# Mutating a nanobody against a DUF4258 domain-containing protein

The target is a DUF4258 domain-containing protein from unclassified Candidatus Micrarchaeota.

Target sequence: MEYPFPKWLGKPVLFSRHASEEALNDNIPAAKILETLEEGVETKEKRRKGVLELVKGFKDEVLKVVVADRGDCWLVVTVIRFKR

Starting nanobody, numbered sequentially along the chain: QVQLVESGGGSAQPGGSLRLSCAVSGSSSDPNAMGWFRQAPGKQRELVARIYSVGNRINYADSVKGRFTISRDNGWNTVYLQSNSLKPEDSAVYYCNVVWVDSDSPEPYHYWGQGTQVTVSS

Structure prediction before any mutation:
Amino acid sequence: MEYPFPKWLGKPVLFSRHASEEALNDNIPAAKILETLEEGVETKEKRRKGVLELVKGFKDEVLKVVVADRGDCWLVVTVIRFKR
Amino acid sequence: QVQLVESGGGSAQPGGSLRLSCAVSGSSSDPNAMGWFRQAPGKQRELVARIYSVGNRINYADSVKGRFTISRDNGWNTVYLQSNSLKPEDSAVYYCNVVWVDSDSPEPYHYWGQGTQVTVSS
Repeated sequence: MEYPFPKWLGKPVLFSRHASEEALNDNIPAAKILETLEEGVETKEKRRKGVLELVKGFKDEVLKVVVADRGDCWLVVTVIRFKR
Repeated sequence: QVQLVESGGGSAQPGGSLRLSCAVSGSSSDPNAMGWFRQAPGKQRELVARIYSVGNRINYADSVKGRFTISRDNGWNTVYLQSNSLKPEDSAVYYCNVVWVDSDSPEPYHYWGQGTQVTVSS
């Protein structure tokens, strides 16, 4: 079954193999990662050009998502979970 | 103590406009983001628009793109939402939201206004 890629800031969101493995290993649903992009807050952390870091709080954890601008898409490069 | 005071809500005809404002006081630093959420009866709260402090980046919900414009003052004391071409489905309570992320903690700190009603007649 094929679904369209979700969009964020006018571009599709894709997941790197690394981020997909991180999400799978930690049982983090893709919907939660996408919610962090949509509703999360960009940190002021200095990153490489075209790289953004967003954080969103959930009931028992905070999710941090790092995305890179690849021109035609946003690539999720890292997903980090912080348990409370 | 951070305080948020919303204004500018009210009634409009379809195709009309409203301008929402949210005044932020009581903070010692610029926020990481300011924005607007809305919630209609029986529905989940949804993001409408947000301005980020980094690069002044802006995110809009697909449902409002091209019709709503978010802006702020230079000092991060007020955020505005210019809501044009209003539709009955835009009727909701609109909440101002301001967020700080402390460098010592990944937990974002959210502050919310009390909400202002926007009603677009059908």

Nothing here is measured: all structures and binding effects are computational predictions.

## D30S, P31V and P108T

Predicted binding goes down sharply with D30S, P31V and P108T. In the baseline, which is the starting nanobody, D30 in CDR1 makes a backbone hydrogen bond to target K44, and P31 grazes that lysine. In CDR3, P108 rests against target K56. The mutant cannot be placed reliably, so its contacts are unknown. Replacing two prolines may loosen both loops.

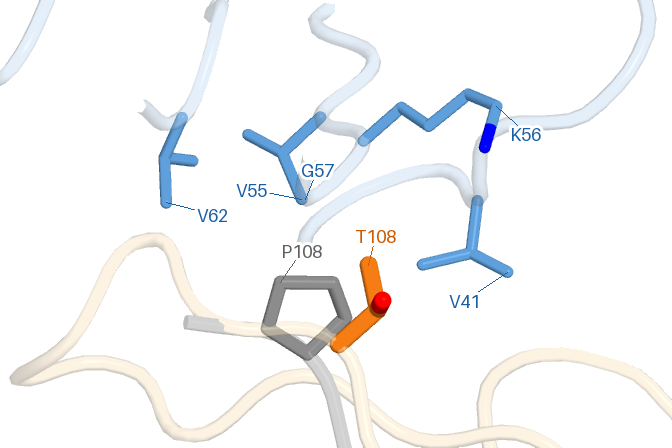
P108T near target V55, K56 and G57, with the old side chain gray, the new one orange and target residues blue. Throughout, dashed lines are the polar contacts of just the one model drawn; the text goes by what most predictions agree on, which may be fewer bonds.

## Y52I, N59W and V99W

Set against the baseline, this mutant is a much weaker predicted binder. Binder Y52 lies against target V41, E42 and L54, while N59 meets target L9 and V99 meets target V41. No dependable pose emerges. Removing a broad aromatic ring while adding two bulky tryptophans plausibly spoils the fit.

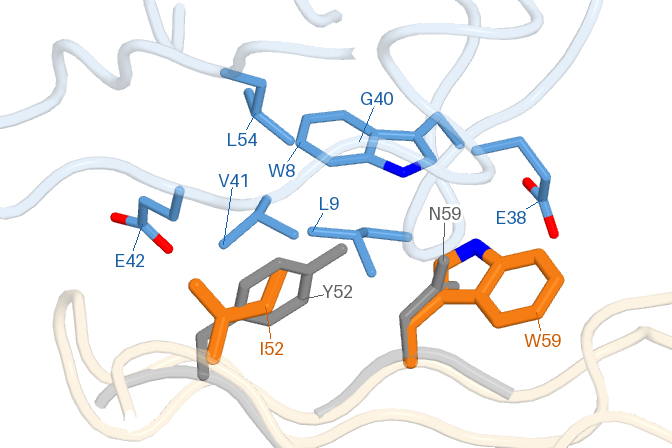
Y52I and N59W laid onto the baseline pose, near target L9, V41, E42 and L54.

## R57K, V101L and P108D

The computed effect of these mutations is strongly detrimental. Binder R57 forms a salt bridge with target E42 and touches target L52, V101 sits against target V41 and V55, and P108 meets target K56. Lysine keeps the charge and leucine stays hydrophobic, but both change shape, and aspartate adds a charge. Without a trustworthy pose, the cause stays open.

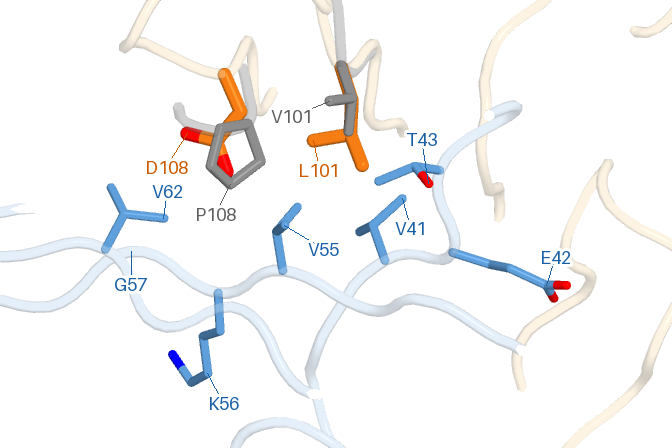
V101L and P108D laid onto the baseline pose, near target V41, V55 and K56.

## G55L, P106G and P108L

This mutant is expected to bind less avidly than the baseline. Binder G55 has no steady contact, whereas L55 touches target E42 and L52 and makes a backbone hydrogen bond to E42. Binder L108 reaches target V55 and V62 as well as K56. P106G gives up target F82, leaving only glancing contact with V55 and V62.

Elsewhere, binder V101 and S103 gain target T43 and E45, respectively, while binder R50, Y52 and R57 lose contacts with target G40, E42 and L52. Binder D104 also comes close to target E45. Repulsion between those acids, or a floppier CDR3, may outweigh the added packing.

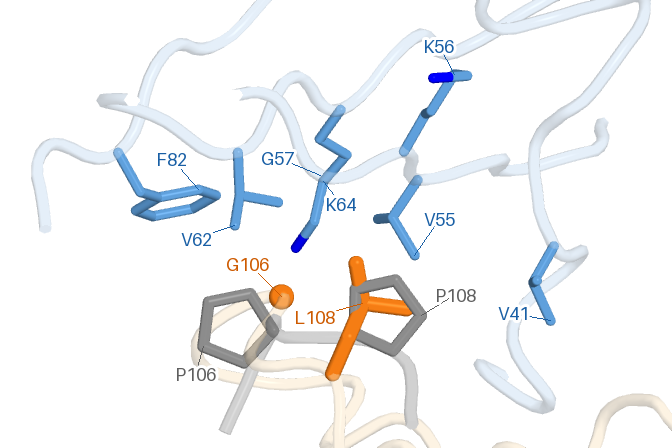
P108L and P106G near target V55, K56, V62 and F82.

## P31D

With P31D alone, predicted binding goes down. Binder P31 only brushes target K44. An aspartate beside a lysine looks attractive, but the mutant's placement is too uncertain to show a pairing or explain the loss.

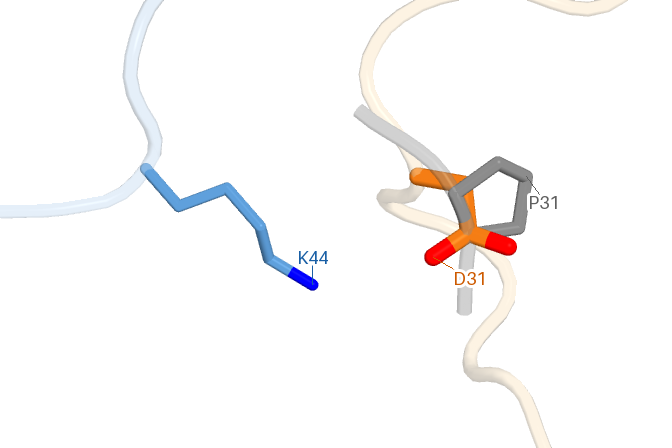
P31D beside target K44.

## P108T

Compared with the baseline, P108T is a far weaker binder in the model. The binder's proline leans on target K56, and the threonine mutant has no well-defined pose. This mutation is enough for a large loss without D30S and P31V, though the contacts do not say why.

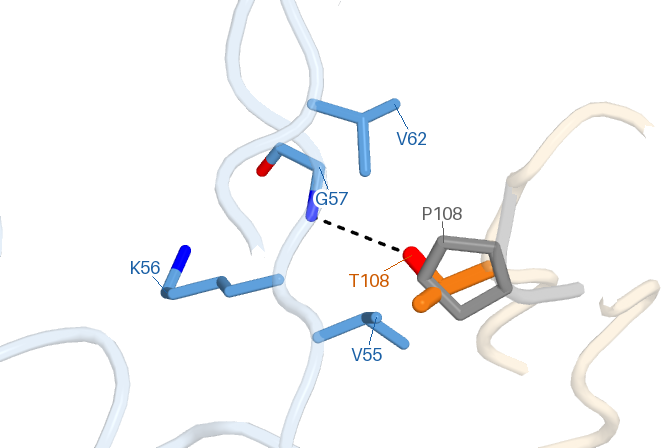
P108T near target V55, K56, G57 and V62.

## R57L

The predicted effect of R57L is severely detrimental. Leucine could in principle keep the hydrophobic contact with target L52, but it cannot replace the salt bridge to target E42. That suggests the charge pair matters, although there is no reliable mutant structure to confirm it.

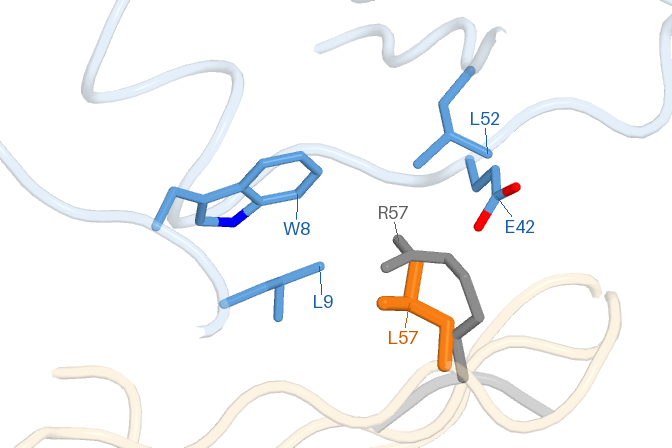
R57L laid onto the baseline pose, near target E42 and L52.

## S28I, N32D and V54T

This mutant is expected to bind far less avidly than the baseline. Binder S28 has no steady contact. Binder N32 touches target V41 and K44 and hydrogen bonds to the E42 backbone, while binder V54 lies against target E42 and K44. The new contacts are unresolved, but aspartate lacks asparagine's donor amide and threonine makes a nonpolar side chain polar. Either could hurt.

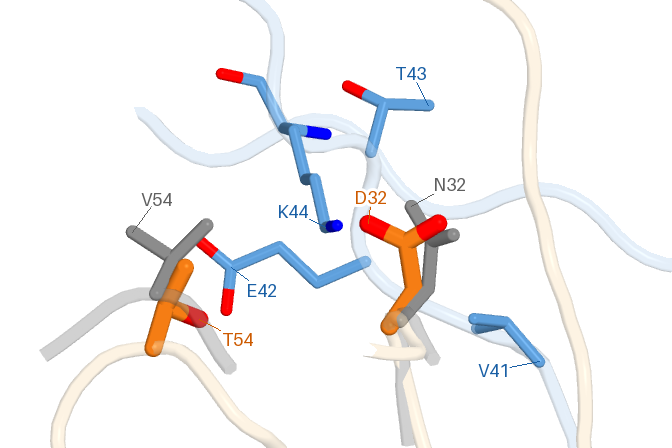
N32D and V54T near target V41, E42, T43 and K44.

## N32R, N59T and P108G

Modelled binding falls steeply with these three mutations. They alter the binder's contacts with target V41, E42 and K44 through N32, with L9 through N59, and with K56 through P108. Arginine may be too long and glycine too flexible, but no convincing pose is available to test either idea.

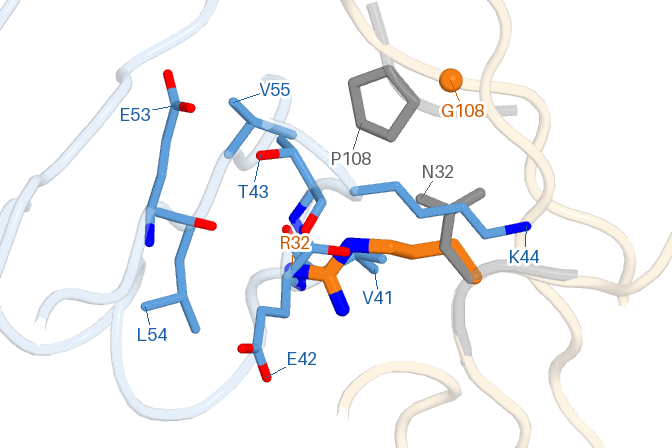
N32R and P108G laid onto the baseline pose, near target V41, E42, K44 and V55.

## R50A, V54I and E107G

Next to the baseline, this is a much weaker predicted binder. Binder R50 hydrogen bonds to the backbone of target E39 and G40, and binder E107 touches target V62 and pairs with R84. Alanine and glycine cannot supply those polar side-chain interactions, while V54I adds bulk beside target E42 and K44. The pose is uncertain, and the three effects cannot be separated.

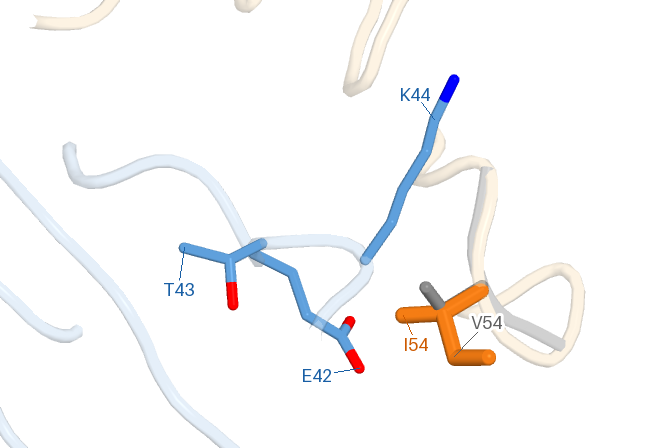
V54I laid onto the baseline pose, near target E42, T43 and K44.

## P108L

The effect of P108L on computed binding is detrimental. Binder L108 keeps the proline's contact with target K56 and adds target V41, V55 and V62. Leucine among valines looks chemically sensible, so the contacts do not explain the loss. Touching more of the target is no guarantee of a better design.

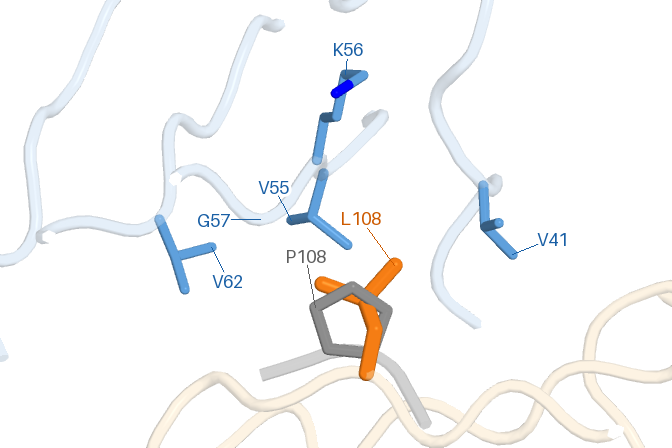
P108L among target V41, V55, K56 and V62.

## Y52T, V101L and P106K

This mutant is predicted to bind less tightly than the baseline. It shrinks the binder side chain covering target V41, E42 and L54, enlarges the one against V41 and V55, and puts a charge where proline meets target F82. Any of these could disturb nonpolar packing, but the model leaves the new arrangement unsettled.

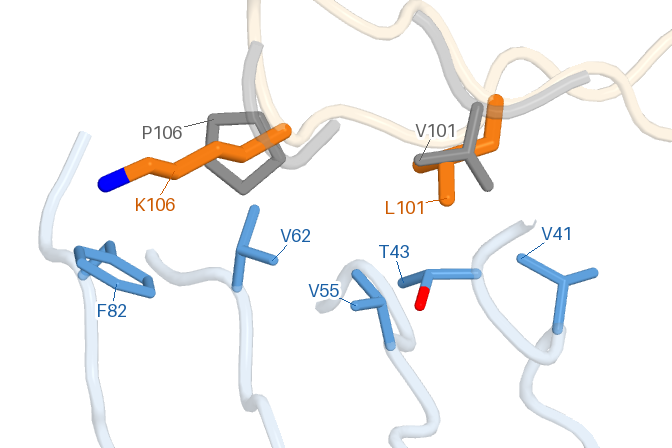
V101L and P106K near target V41, V55, V62 and F82.

## E107Y

Predicted binding drops a long way with E107Y. Binder E107 sits against target V62 and forms a salt bridge with target R84. Tyrosine is neutral and larger, so lost charge pairing or crowding is a reasonable inference, though the mutant cannot be positioned with confidence.

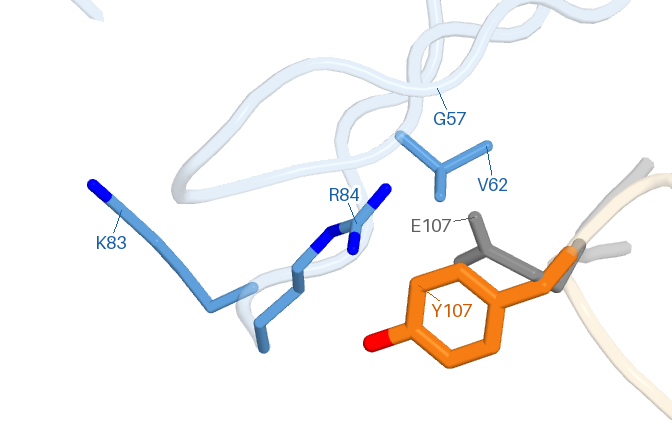
E107Y near target V62 and R84.

## P108D

Set against the baseline, P108D is a stronger predicted binder, and it becomes the new baseline. Binder D108 stays against target K56 and adds a hydrogen bond to the backbone of target G57, which a proline side chain cannot make. The nearby lysine may also suit its negative charge.

Binder V101 gains target T43, and binder S103 gains T43 and E45. Binder R50, Y52 and R57 lose the same contacts as in the G55L, P106G and P108L mutant, so those losses need not sink a design. The earlier large drop with R57K, V101L and P108D now points to R57K, V101L or their interplay with D108.

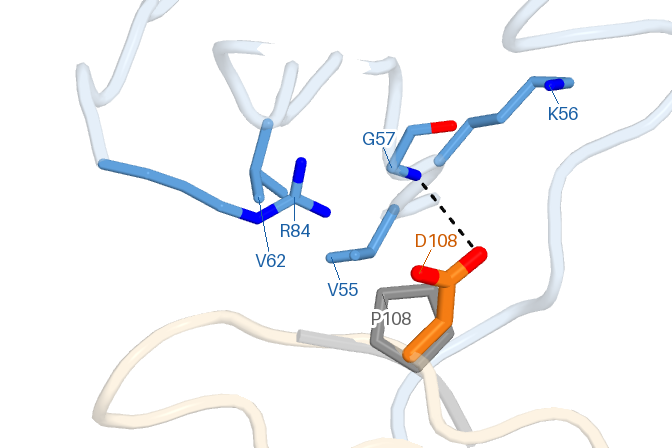
P108D near target V55, K56 and G57.

## S28I, P31D and D108T

The modelled effect of these mutations is favorable, and all three carry forward into the baseline. Binder D31 rests against target K44 and hydrogen bonds to its backbone, where proline made only slight contact. Binder T108 keeps the target K56 contact and G57 hydrogen bond and adds target V55, which suits threonine's mix of hydroxyl and methyl groups. Binder I28, like the serine before it, has no steady contact.

The pose also shifts. Framework F37 meets target E39, and binder R50 gains packing and a hydrogen bond at target E38. Binder D30 loses its bond to target K44, and binder N32 lets go of target V41 and the E42 backbone.

P31D and P108T each lower predicted binding alone in the starting nanobody, so their value depends on context. The shifted pose may be the reason, but no single mutation can take the credit.

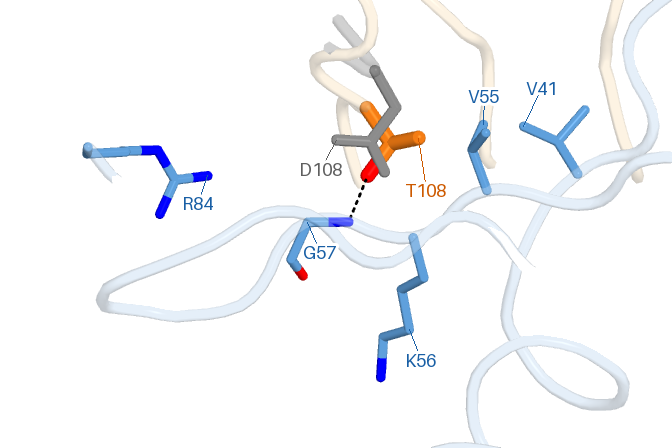
D108T near target V55, K56 and G57.

## R50Q, I58F and N59K

This mutant is expected to bind far less avidly than the new baseline, which stays in place. Binder R50 lies against target E38 and E39 and hydrogen bonds to the backbone of E38, E39 and G40, whereas Q50 holds no steady contact. I58F loses a faint touch on target L9. Binder K59 gains a salt bridge with target E39 but gives up asparagine's packing against target W8 and L9 and its bond to the L9 backbone.

The pose moves, separating binder F37 from target E39 and binder Y52 from target W8, while binder V101 gains target T43. The new charge pair apparently cannot repay the lost network.

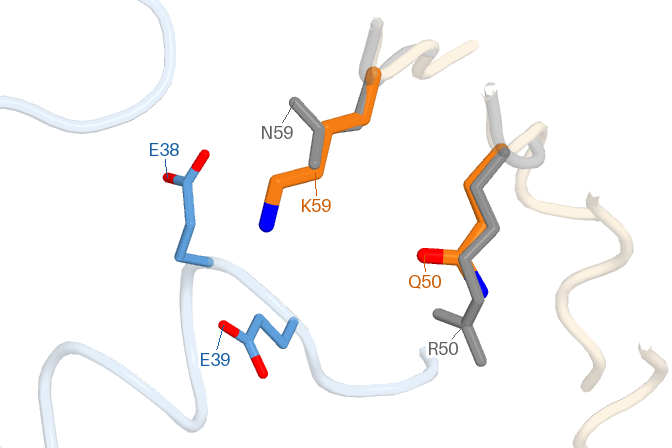
N59K and R50Q near target E38 and E39, with the old binder laid onto the new pose.

## The best design: S28I, P31D and P108T

The best design carries S28I, P31D and P108T relative to the start. It is predicted to bind far better than the starting nanobody, and its interface is modelled with confidence.

Final sequence: QVQLVESGGGSAQPGGSLRLSCAVSGSISDDNAMGWFRQAPGKQRELVARIYSVGNRINYADSVKGRFTISRDNGWNTVYLQSNSLKPEDSAVYYCNVVWVDSDSPETYHYWGQGTQVTVSS

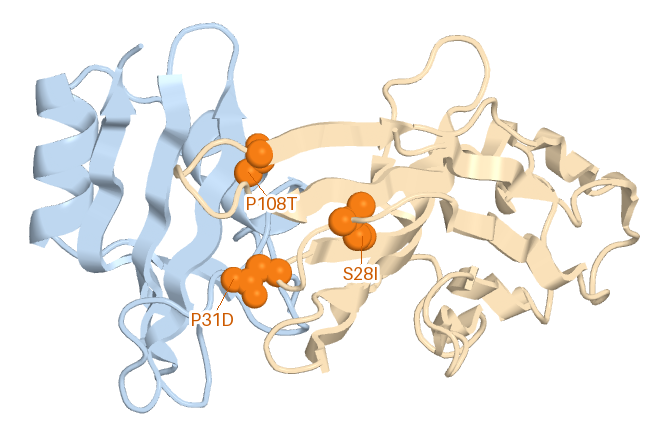
The whole final complex, with the target pale blue, the binder pale orange and side chains that differ from the start as orange spheres.

## What this target wants from a binder

The predictions favor polar side chains that reach the target's backbone. In the final model, binder R50 bonds to target E38 through G40, N59 to L9, D31 to K44 and T108 to G57. Position 108 does best with a small hydrogen-bonding residue: aspartate on its own, or threonine alongside I28 and D31.

They also favor keeping the charge pairs of binder R57 with target E42 and binder E107 with target R84, since a single neutral replacement at either is very costly in the starting design. Framework R45 and D62 add salt bridges to target E39 and K7, though neither is tested by mutation.

For packing, the favored design keeps aromatic Y52 against target W8, L9 and L54, and compact valines at binder positions 54, 99 and 101 along target V41 through K44 and V55. These positions change only in combinations, so their individual preferences are less certain.

The predictions argue against adding hydrophobic bulk just to gain contacts, removing those two tested charge pairs, or trading the backbone hydrogen bonds of binder R50 and N59 for a new salt bridge.